# Mutating a nanobody against a GIY-YIG domain-containing protein

The target, a GIY-YIG domain-containing protein from Hyphomicrobiales: MSRNAQRALRDSYKQTPRKAGIYAIRCPGLNAAWIGTSKDLEKAQNRHWFTLKMGTHHLPALQTAWKNEGETAFEYEILETLDDDLSPLARENALKEKLAAWQVKLNAQIL

The starting nanobody, numbered sequentially along its chain: EVQLVESGGGLVQAGDSLRLSCTASGRTSRILFMAWFRQAPGKEREFVSVIALATGKTDYADSVRGRFSISADSAKNTVYLQMNSLKPEDTAVYYCAVFEPPRDGYYDDDGWDTHWGQGTQVTVSS

Every structure and binding outcome here is a computed prediction, with nothing measured.

## W112L

The binder's Trp112, in CDR3, lies against target Ala8, Leu9, Ser12, Arg47, Phe50 and Thr51, and its backbone hydrogen-bonds to Ser12. If it became leucine, would binding suffer?

Yes, predicted binding suffers greatly, and no reliable pose emerges. Leucine is hydrophobic too, but probably cannot span the helical surface that the indole ring covers.

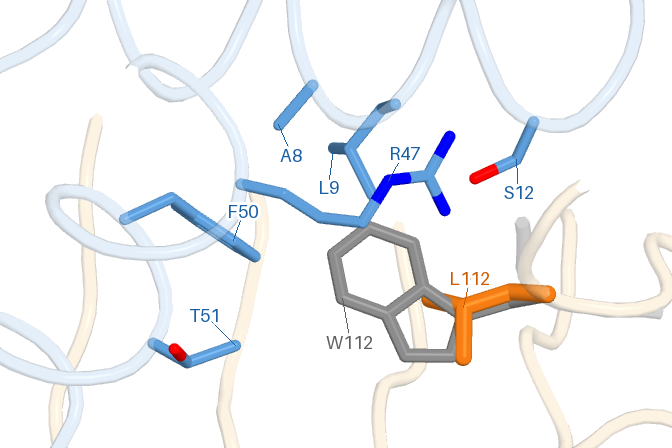
W112L on the template's pose, with the old side chain gray, the new one orange, and target Ala8, Leu9, Ser12, Arg47, Phe50 and Thr51 blue. In every panel, a dashed line is a polar contact in that particular model; some don't hold up in repeat predictions, and the text doesn't count them.

## V50W

Val50, in the binder's CDR2, touches target Leu9 and Phe50. Is tryptophan here likely to harm binding?

Yes, severe harm is predicted, and the mutant cannot be placed with confidence. The large ring may overfill a space that suits valine.

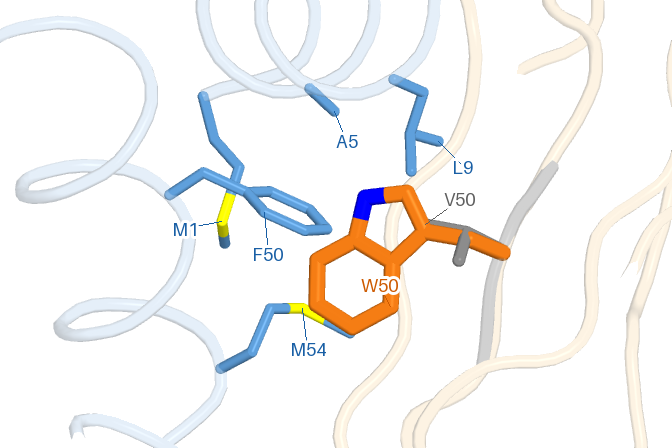
V50W on the template's pose, with target Met1, Ala5, Leu9, Phe50 and Met54.

## V50K

If lysine replaced that same valine beside target Leu9 and Phe50, would the complex be more or less stable?

Much less stable, by prediction, again without a dependable pose. Burying a charge among nonpolar side chains is probably costly.

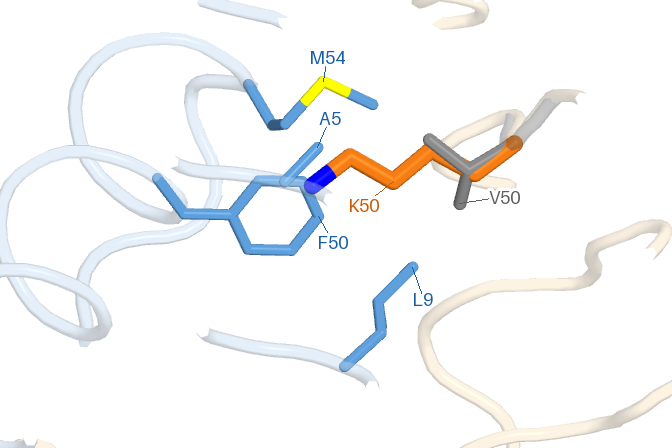
V50K on the template's pose, with target Ala5, Leu9, Phe50 and Met54.

## F33L+K57D

The binder's Phe33, in CDR1, rests on target Phe50, Met54 and Thr56, while its Lys57, in CDR2, also meets Met54. Does changing them to leucine and aspartate disrupt association?

Yes, modelled association is badly disrupted, leaving the pose uncertain. Losing a ring or putting a carboxylate beside methionine could each be responsible.

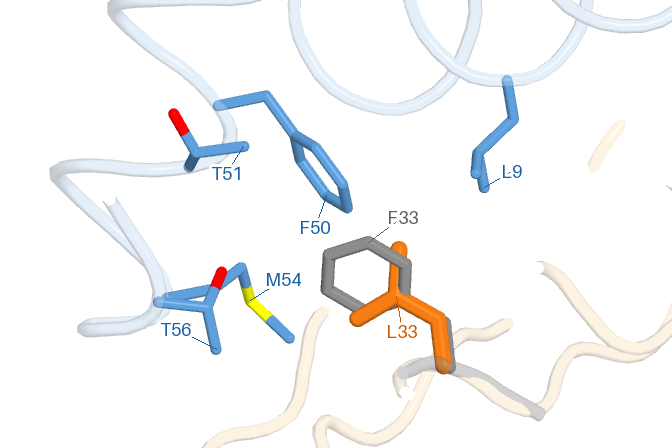
F33L on the template's pose, with target Leu9, Phe50, Thr51, Met54 and Thr56.

## D59R+Y106R

Binder Asp59, in CDR2, contacts target Met1 and Ser2 and hydrogen-bonds to the Ser2 backbone. Tyr106, in CDR3, only grazes target His58. If both became arginine, would binding suffer?

Yes, it is expected to suffer heavily, and no convincing pose is found. Arginine cannot accept a hydrogen bond as aspartate does, which may matter, though either mutation could be at fault.

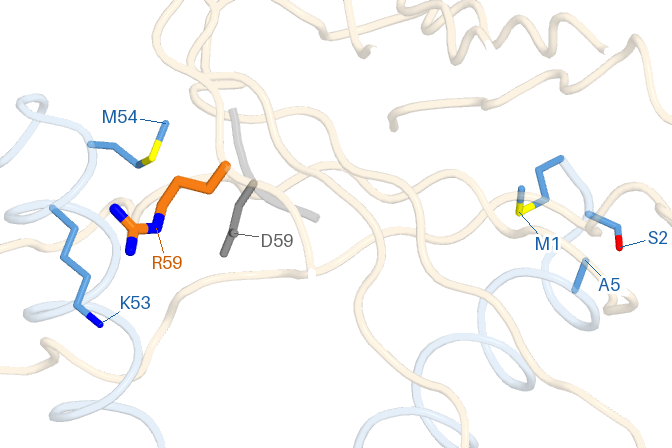
D59R with target Met1, Ser2, Ala5, Lys53 and Met54.

## F33Y

The starting design is still our template, with Phe33 against target Phe50, Met54 and Thr56. Is adding a hydroxyl to this ring likely to be harmful?

No, it is predicted to help, and this mutant becomes the template. Tyr33 stays against target Phe50 and Thr56, leaves Met54, and hydrogen-bonds to Thr56. Binder Tyr107 gains a hydrogen bond to target His58, while some packing on target Leu9, Ser12 and Tyr13 is lost. The likely benefit is a polar partner for the threonine with the aromatic ring preserved.

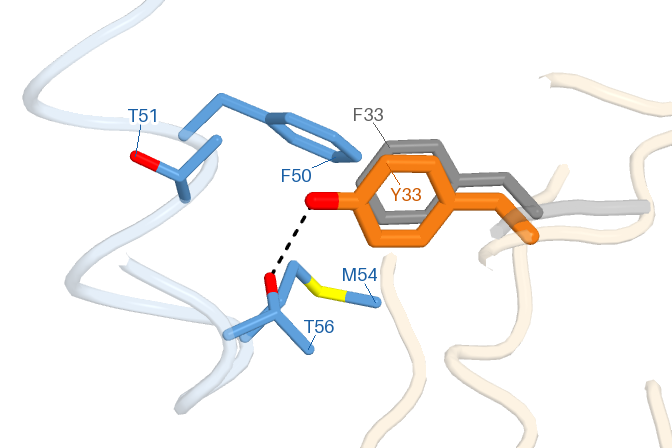
F33Y with target Phe50, Thr51, Met54 and Thr56.

## V50W+G111T

In the new template, Val50 touches target Phe50, and Gly111, in CDR3, brushes target Arg47. With tryptophan and threonine in their places, would the complex be more or less stable?

Far less stable, the prediction says. The binder adopts a different pose, with Trp50 against target Leu9 and Tyr13 and hydrogen-bonded to Ser12, and Thr111 just reaching target Gln6. Since V50W also fares badly alone, its bulk is the likelier cause.

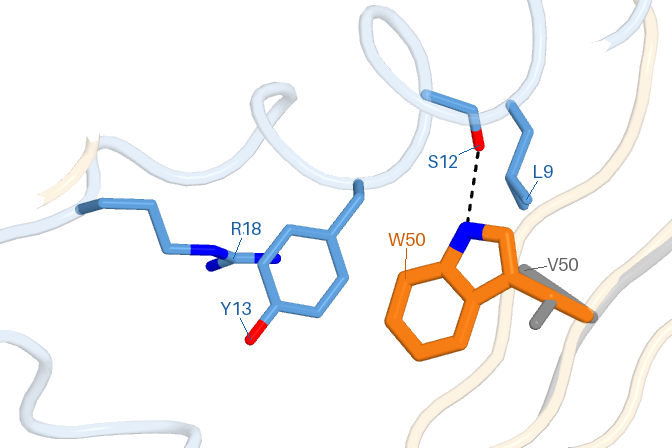
V50W with target Leu9, Ser12, Tyr13 and Arg18, the template overlaid on the mutant's pose.

## D59W

Binder Asp59 now makes only a glancing contact with target Met54. Does tryptophan here disrupt association?

Yes, predicted association is strongly disrupted, with no trustworthy pose. So faint a contact hardly explains the loss, though the position may lack room for a large side chain.

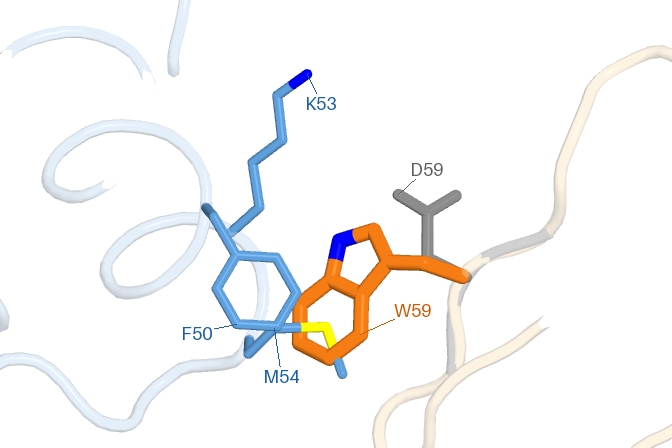
D59W on the template's pose, with target Phe50, Lys53 and Met54.

## D109M

Asp109, in the template's CDR3, skims target Lys43 and Arg47. If it became methionine, would binding suffer?

No, predicted binding holds about steady, and the template is kept. Met109 lies against target Ala44, Arg47 and His48, its backbone hydrogen-bonding to Arg47, and binder Asp110 bonds to target Ser38 and the Lys39 backbone. However, binder Tyr107 loses its packing on target Arg47, His48 and Thr51, so gains and losses may cancel.

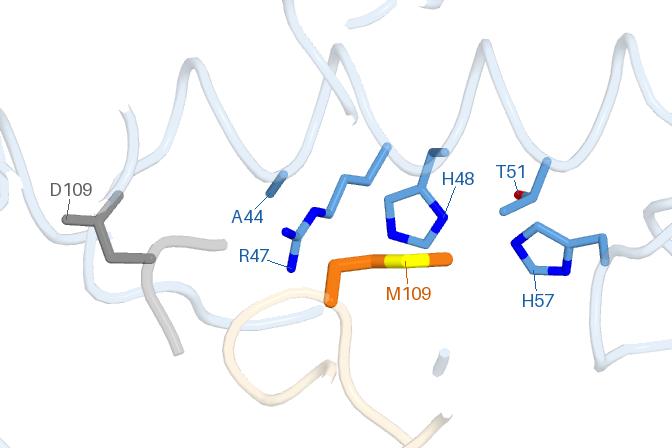
D109M with target Ala44, Arg47, His48, Thr51 and His57, the template overlaid on the mutant's pose.

## G111D

Binder Gly111 scarcely reaches target Arg47. Is aspartate here likely to be harmful?

No, it is predicted to be about neutral, and is not carried forward. Asp111 only grazes target Lys43 and Arg47, while binder Tyr106 settles against target His58. The opposite charges apparently meet too loosely to help.

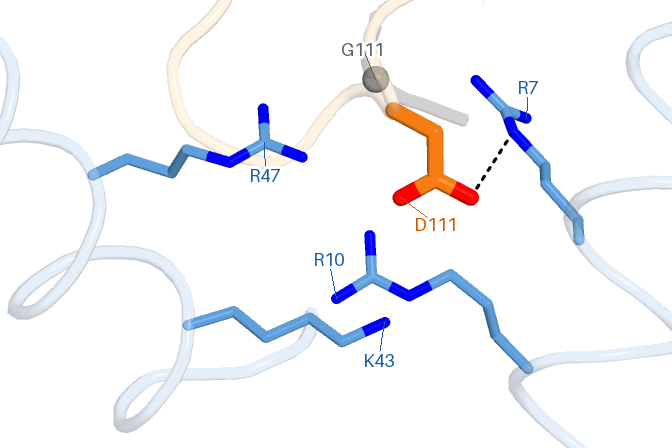
G111D with target Arg7, Arg10, Lys43 and Arg47, the template overlaid on the mutant's pose.

## A52Y+W112L

Binder Ala52, in CDR2, sits against target Met54, and binder Trp112 against target Arg47 and Phe50. If tyrosine and leucine replaced them, would the complex be more or less stable?

The modelled complex is much less stable, and its pose is unresolved. W112L alone is damaging in the starting design and could account for this, so we learn little about Tyr52.

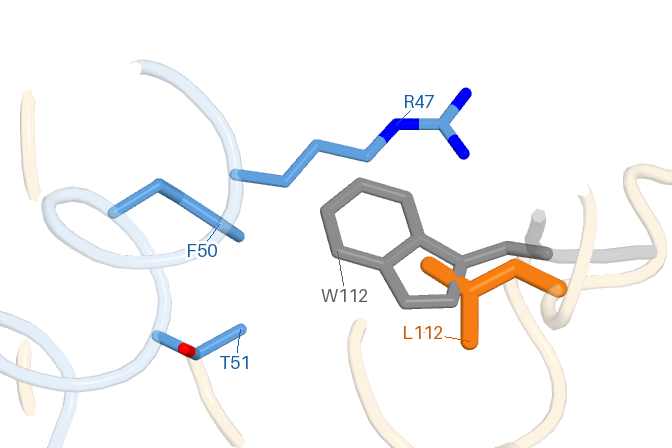
W112L on the template's pose, with target Arg47, Phe50 and Thr51.

## L53W

Leu53, in the binder's CDR2, has no lasting contact with the target. Does tryptophan here disrupt association?

Yes, computed association weakens. Trp53 finds no steady partner either, although binder Tyr106 gains contact with target His58, and binder Asp109 with target Lys39. These contacts do not explain the decline.

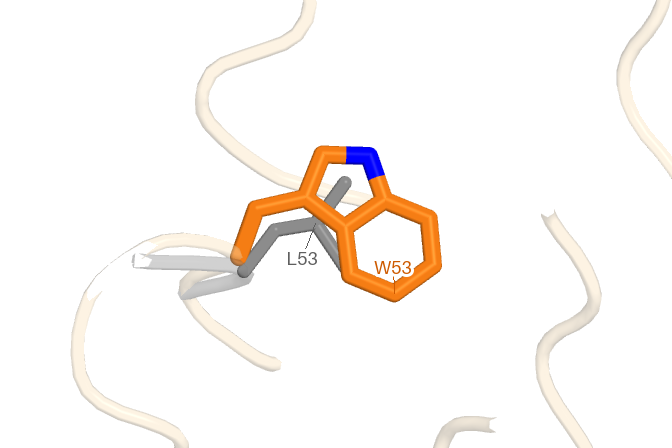
L53W, the template overlaid on the mutant's pose, with no target residue near enough to draw.

## W112R

Binder Trp112 leans on target Arg47 and Phe50. If arginine took its place, would binding suffer?

Yes, predicted binding falls sharply, and no pose is credible. Like leucine, arginine lacks the broad aromatic face that this site seems to need, and its charge may also repel target Arg47.

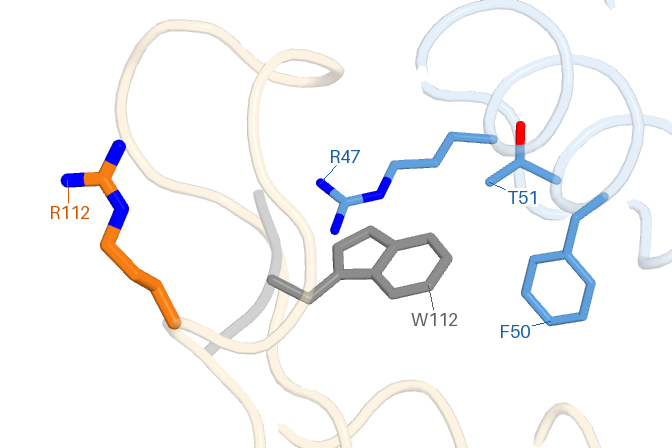
W112R on the template's pose, with target Arg47, Phe50 and Thr51.

## R103P+D108Y

In the template's CDR3, Arg103 has no consistent target contact, and Asp108 lightly brushes target Ser38, Lys39, Lys43 and Arg47. Are proline and tyrosine in these places likely to be harmful?

No, the pair is predicted to improve binding and joins F33Y in the template. Tyr108 nestles against target Arg47, His48, Thr51, His57 and His58, hydrogen-bonding to both His57 and His58 and to the His58 backbone. It takes over packing that binder Tyr107 gives up. Binder Phe47 regains target Leu9, and binder Asp62 and Asp109 bond to target Ser2 and Ser38, respectively.

A ring with a hydroxyl plausibly suits this histidine-rich patch. Yet Pro103, though without a steady contact, might stiffen the loop, so the credit belongs to the pair.

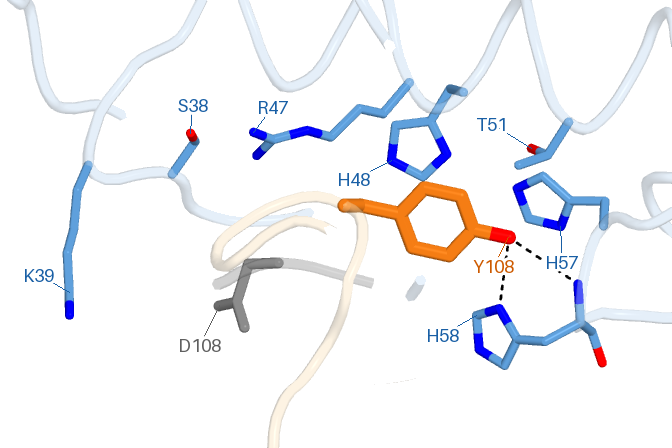
D108Y with target Ser38, Lys39, Arg47, His48, Thr51, His57 and His58.

## Y108A+G111L

Binder Tyr108 now occupies that histidine-rich patch, while Gly111 just reaches target Arg47. With alanine and leucine there, would the complex be more or less stable?

Less stable, as modelled. Ala108 touches target Ala44 and bonds through its backbone to Arg47, while the binder's new Leu111 meets target Ser12 and Gln15. That packing probably cannot make up for the missing ring, though the leucine may carry its own cost.

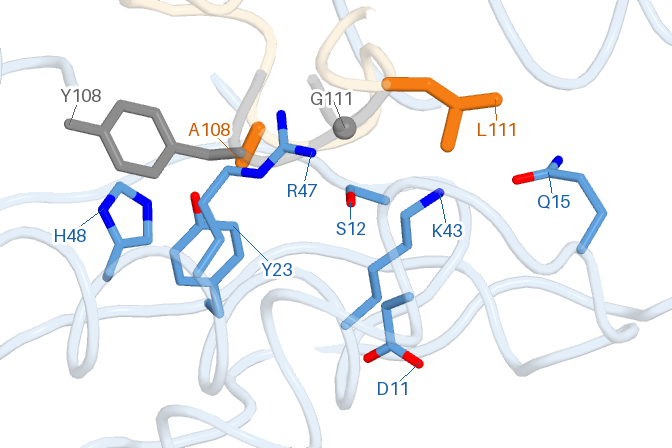
Y108A+G111L with target Asp11, Ser12, Gln15, Tyr23, Lys43, Arg47 and His48.

## F99N+Y108S

Phe99, in the binder's CDR3, covers target Leu9, and Tyr108 holds the target's histidines. Does changing them to asparagine and serine disrupt association?

Yes, severely, according to the prediction. Neither new residue keeps a steady contact, the pose shifts, and binder Asp59 and Asp62 let go of target Ser2. Removing both rings probably loosens two separate parts of the interface.

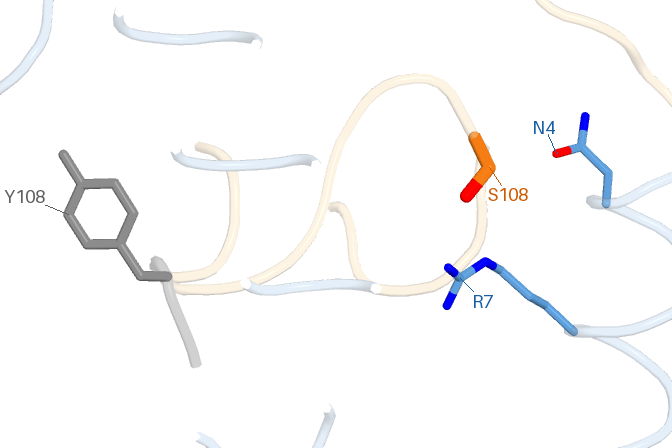
Y108S with target Asn4 and Arg7, the template overlaid on the mutant's pose.

## Y33F+Y108S

Binder Tyr33 touches target Phe50 and hydrogen-bonds to Thr56, while binder Tyr108 bonds to target His57 and His58. If they became phenylalanine and serine, would binding suffer?

Yes, a large loss is predicted. Phe33 contacts target Phe50 and Met54 but lacks the Thr56 bond, and Ser108 offers only a backbone hydrogen bond to target Arg47. Both probably contribute, since Tyr33 alone outperforms Phe33 and serine is too small to cover the histidine patch.

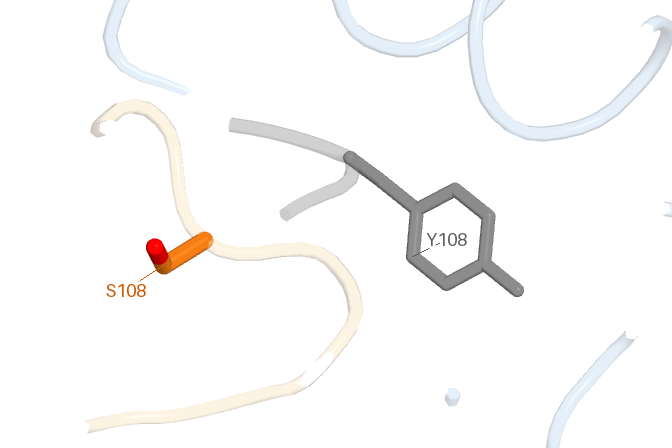
Y108S, the template overlaid on the mutant's pose, with no target residue near enough to draw.

## G111Q

Binder Gly111 still lies at the very edge of target Arg47. Is glutamine here likely to be harmful?

Yes, predicted binding is weaker. Gln111 hydrogen-bonds to the backbone of target Ser12, but binder Trp112 leaves target Ala8 and Leu9, and the backbone bond to target Arg47 passes from binder Asp109 to Asp110. Aspartate is tolerated here in the previous template, so the trouble may be this particular tug on the loop, more than the loss of glycine.

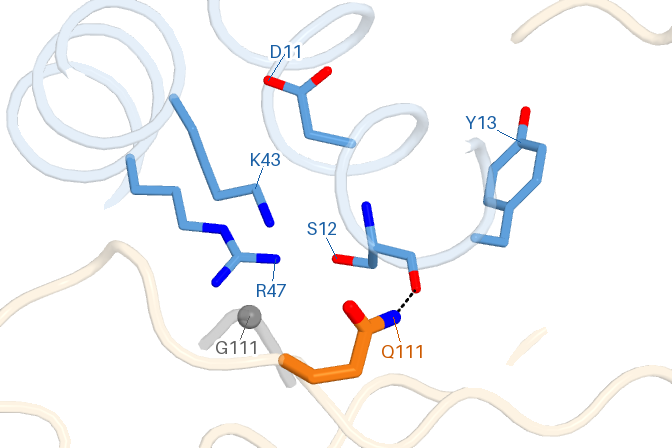
G111Q with target Asp11, Ser12, Tyr13, Lys43 and Arg47.

## What does this target want from a binder?

The best design carries F33Y+R103P+D108Y: EVQLVESGGGLVQAGDSLRLSCTASGRTSRILYMAWFRQAPGKEREFVSVIALATGKTDYADSVRGRFSISADSAKNTVYLQMNSLKPEDTAVYYCAVFEPPPDGYYYDDGWDTHWGQGTQVTVSS

It is predicted to bind far better than the starting nanobody, with moderate confidence in the modelled interface.

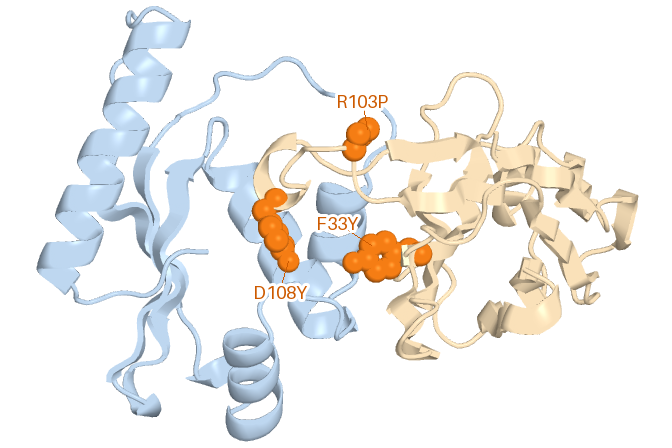
The whole final complex, with the target pale blue, the binder pale orange and side chains that differ from the start as orange spheres.

The predictions favor aromatic side chains at three binder positions. Trp112 bridges target Ala8 and Leu9 to Arg47, Phe50 and Thr51, and neither leucine nor arginine can stand in for it. Tyr33 combines packing on target Phe50 with a hydrogen bond to Thr56. Tyr108 brings a ring and a hydroxyl to the patch around target His57 and His58, although it arrives with Pro103 and is never tested alone.

Around these, the predictions favor a compact nonpolar residue at binder position 50, facing target Leu9 and Phe50, and keeping Asp59 near the target's N-terminus. Phe99 also looks worth keeping, on the evidence of a double mutant only. They disfavor bulk or positive charge at binder position 50, large residues at 59, tryptophan at 53 and glutamine at 111, and every mutant that shrinks Tyr108 fares worse. A new contact is best judged by what it displaces, especially when that is the packing of an aromatic anchor.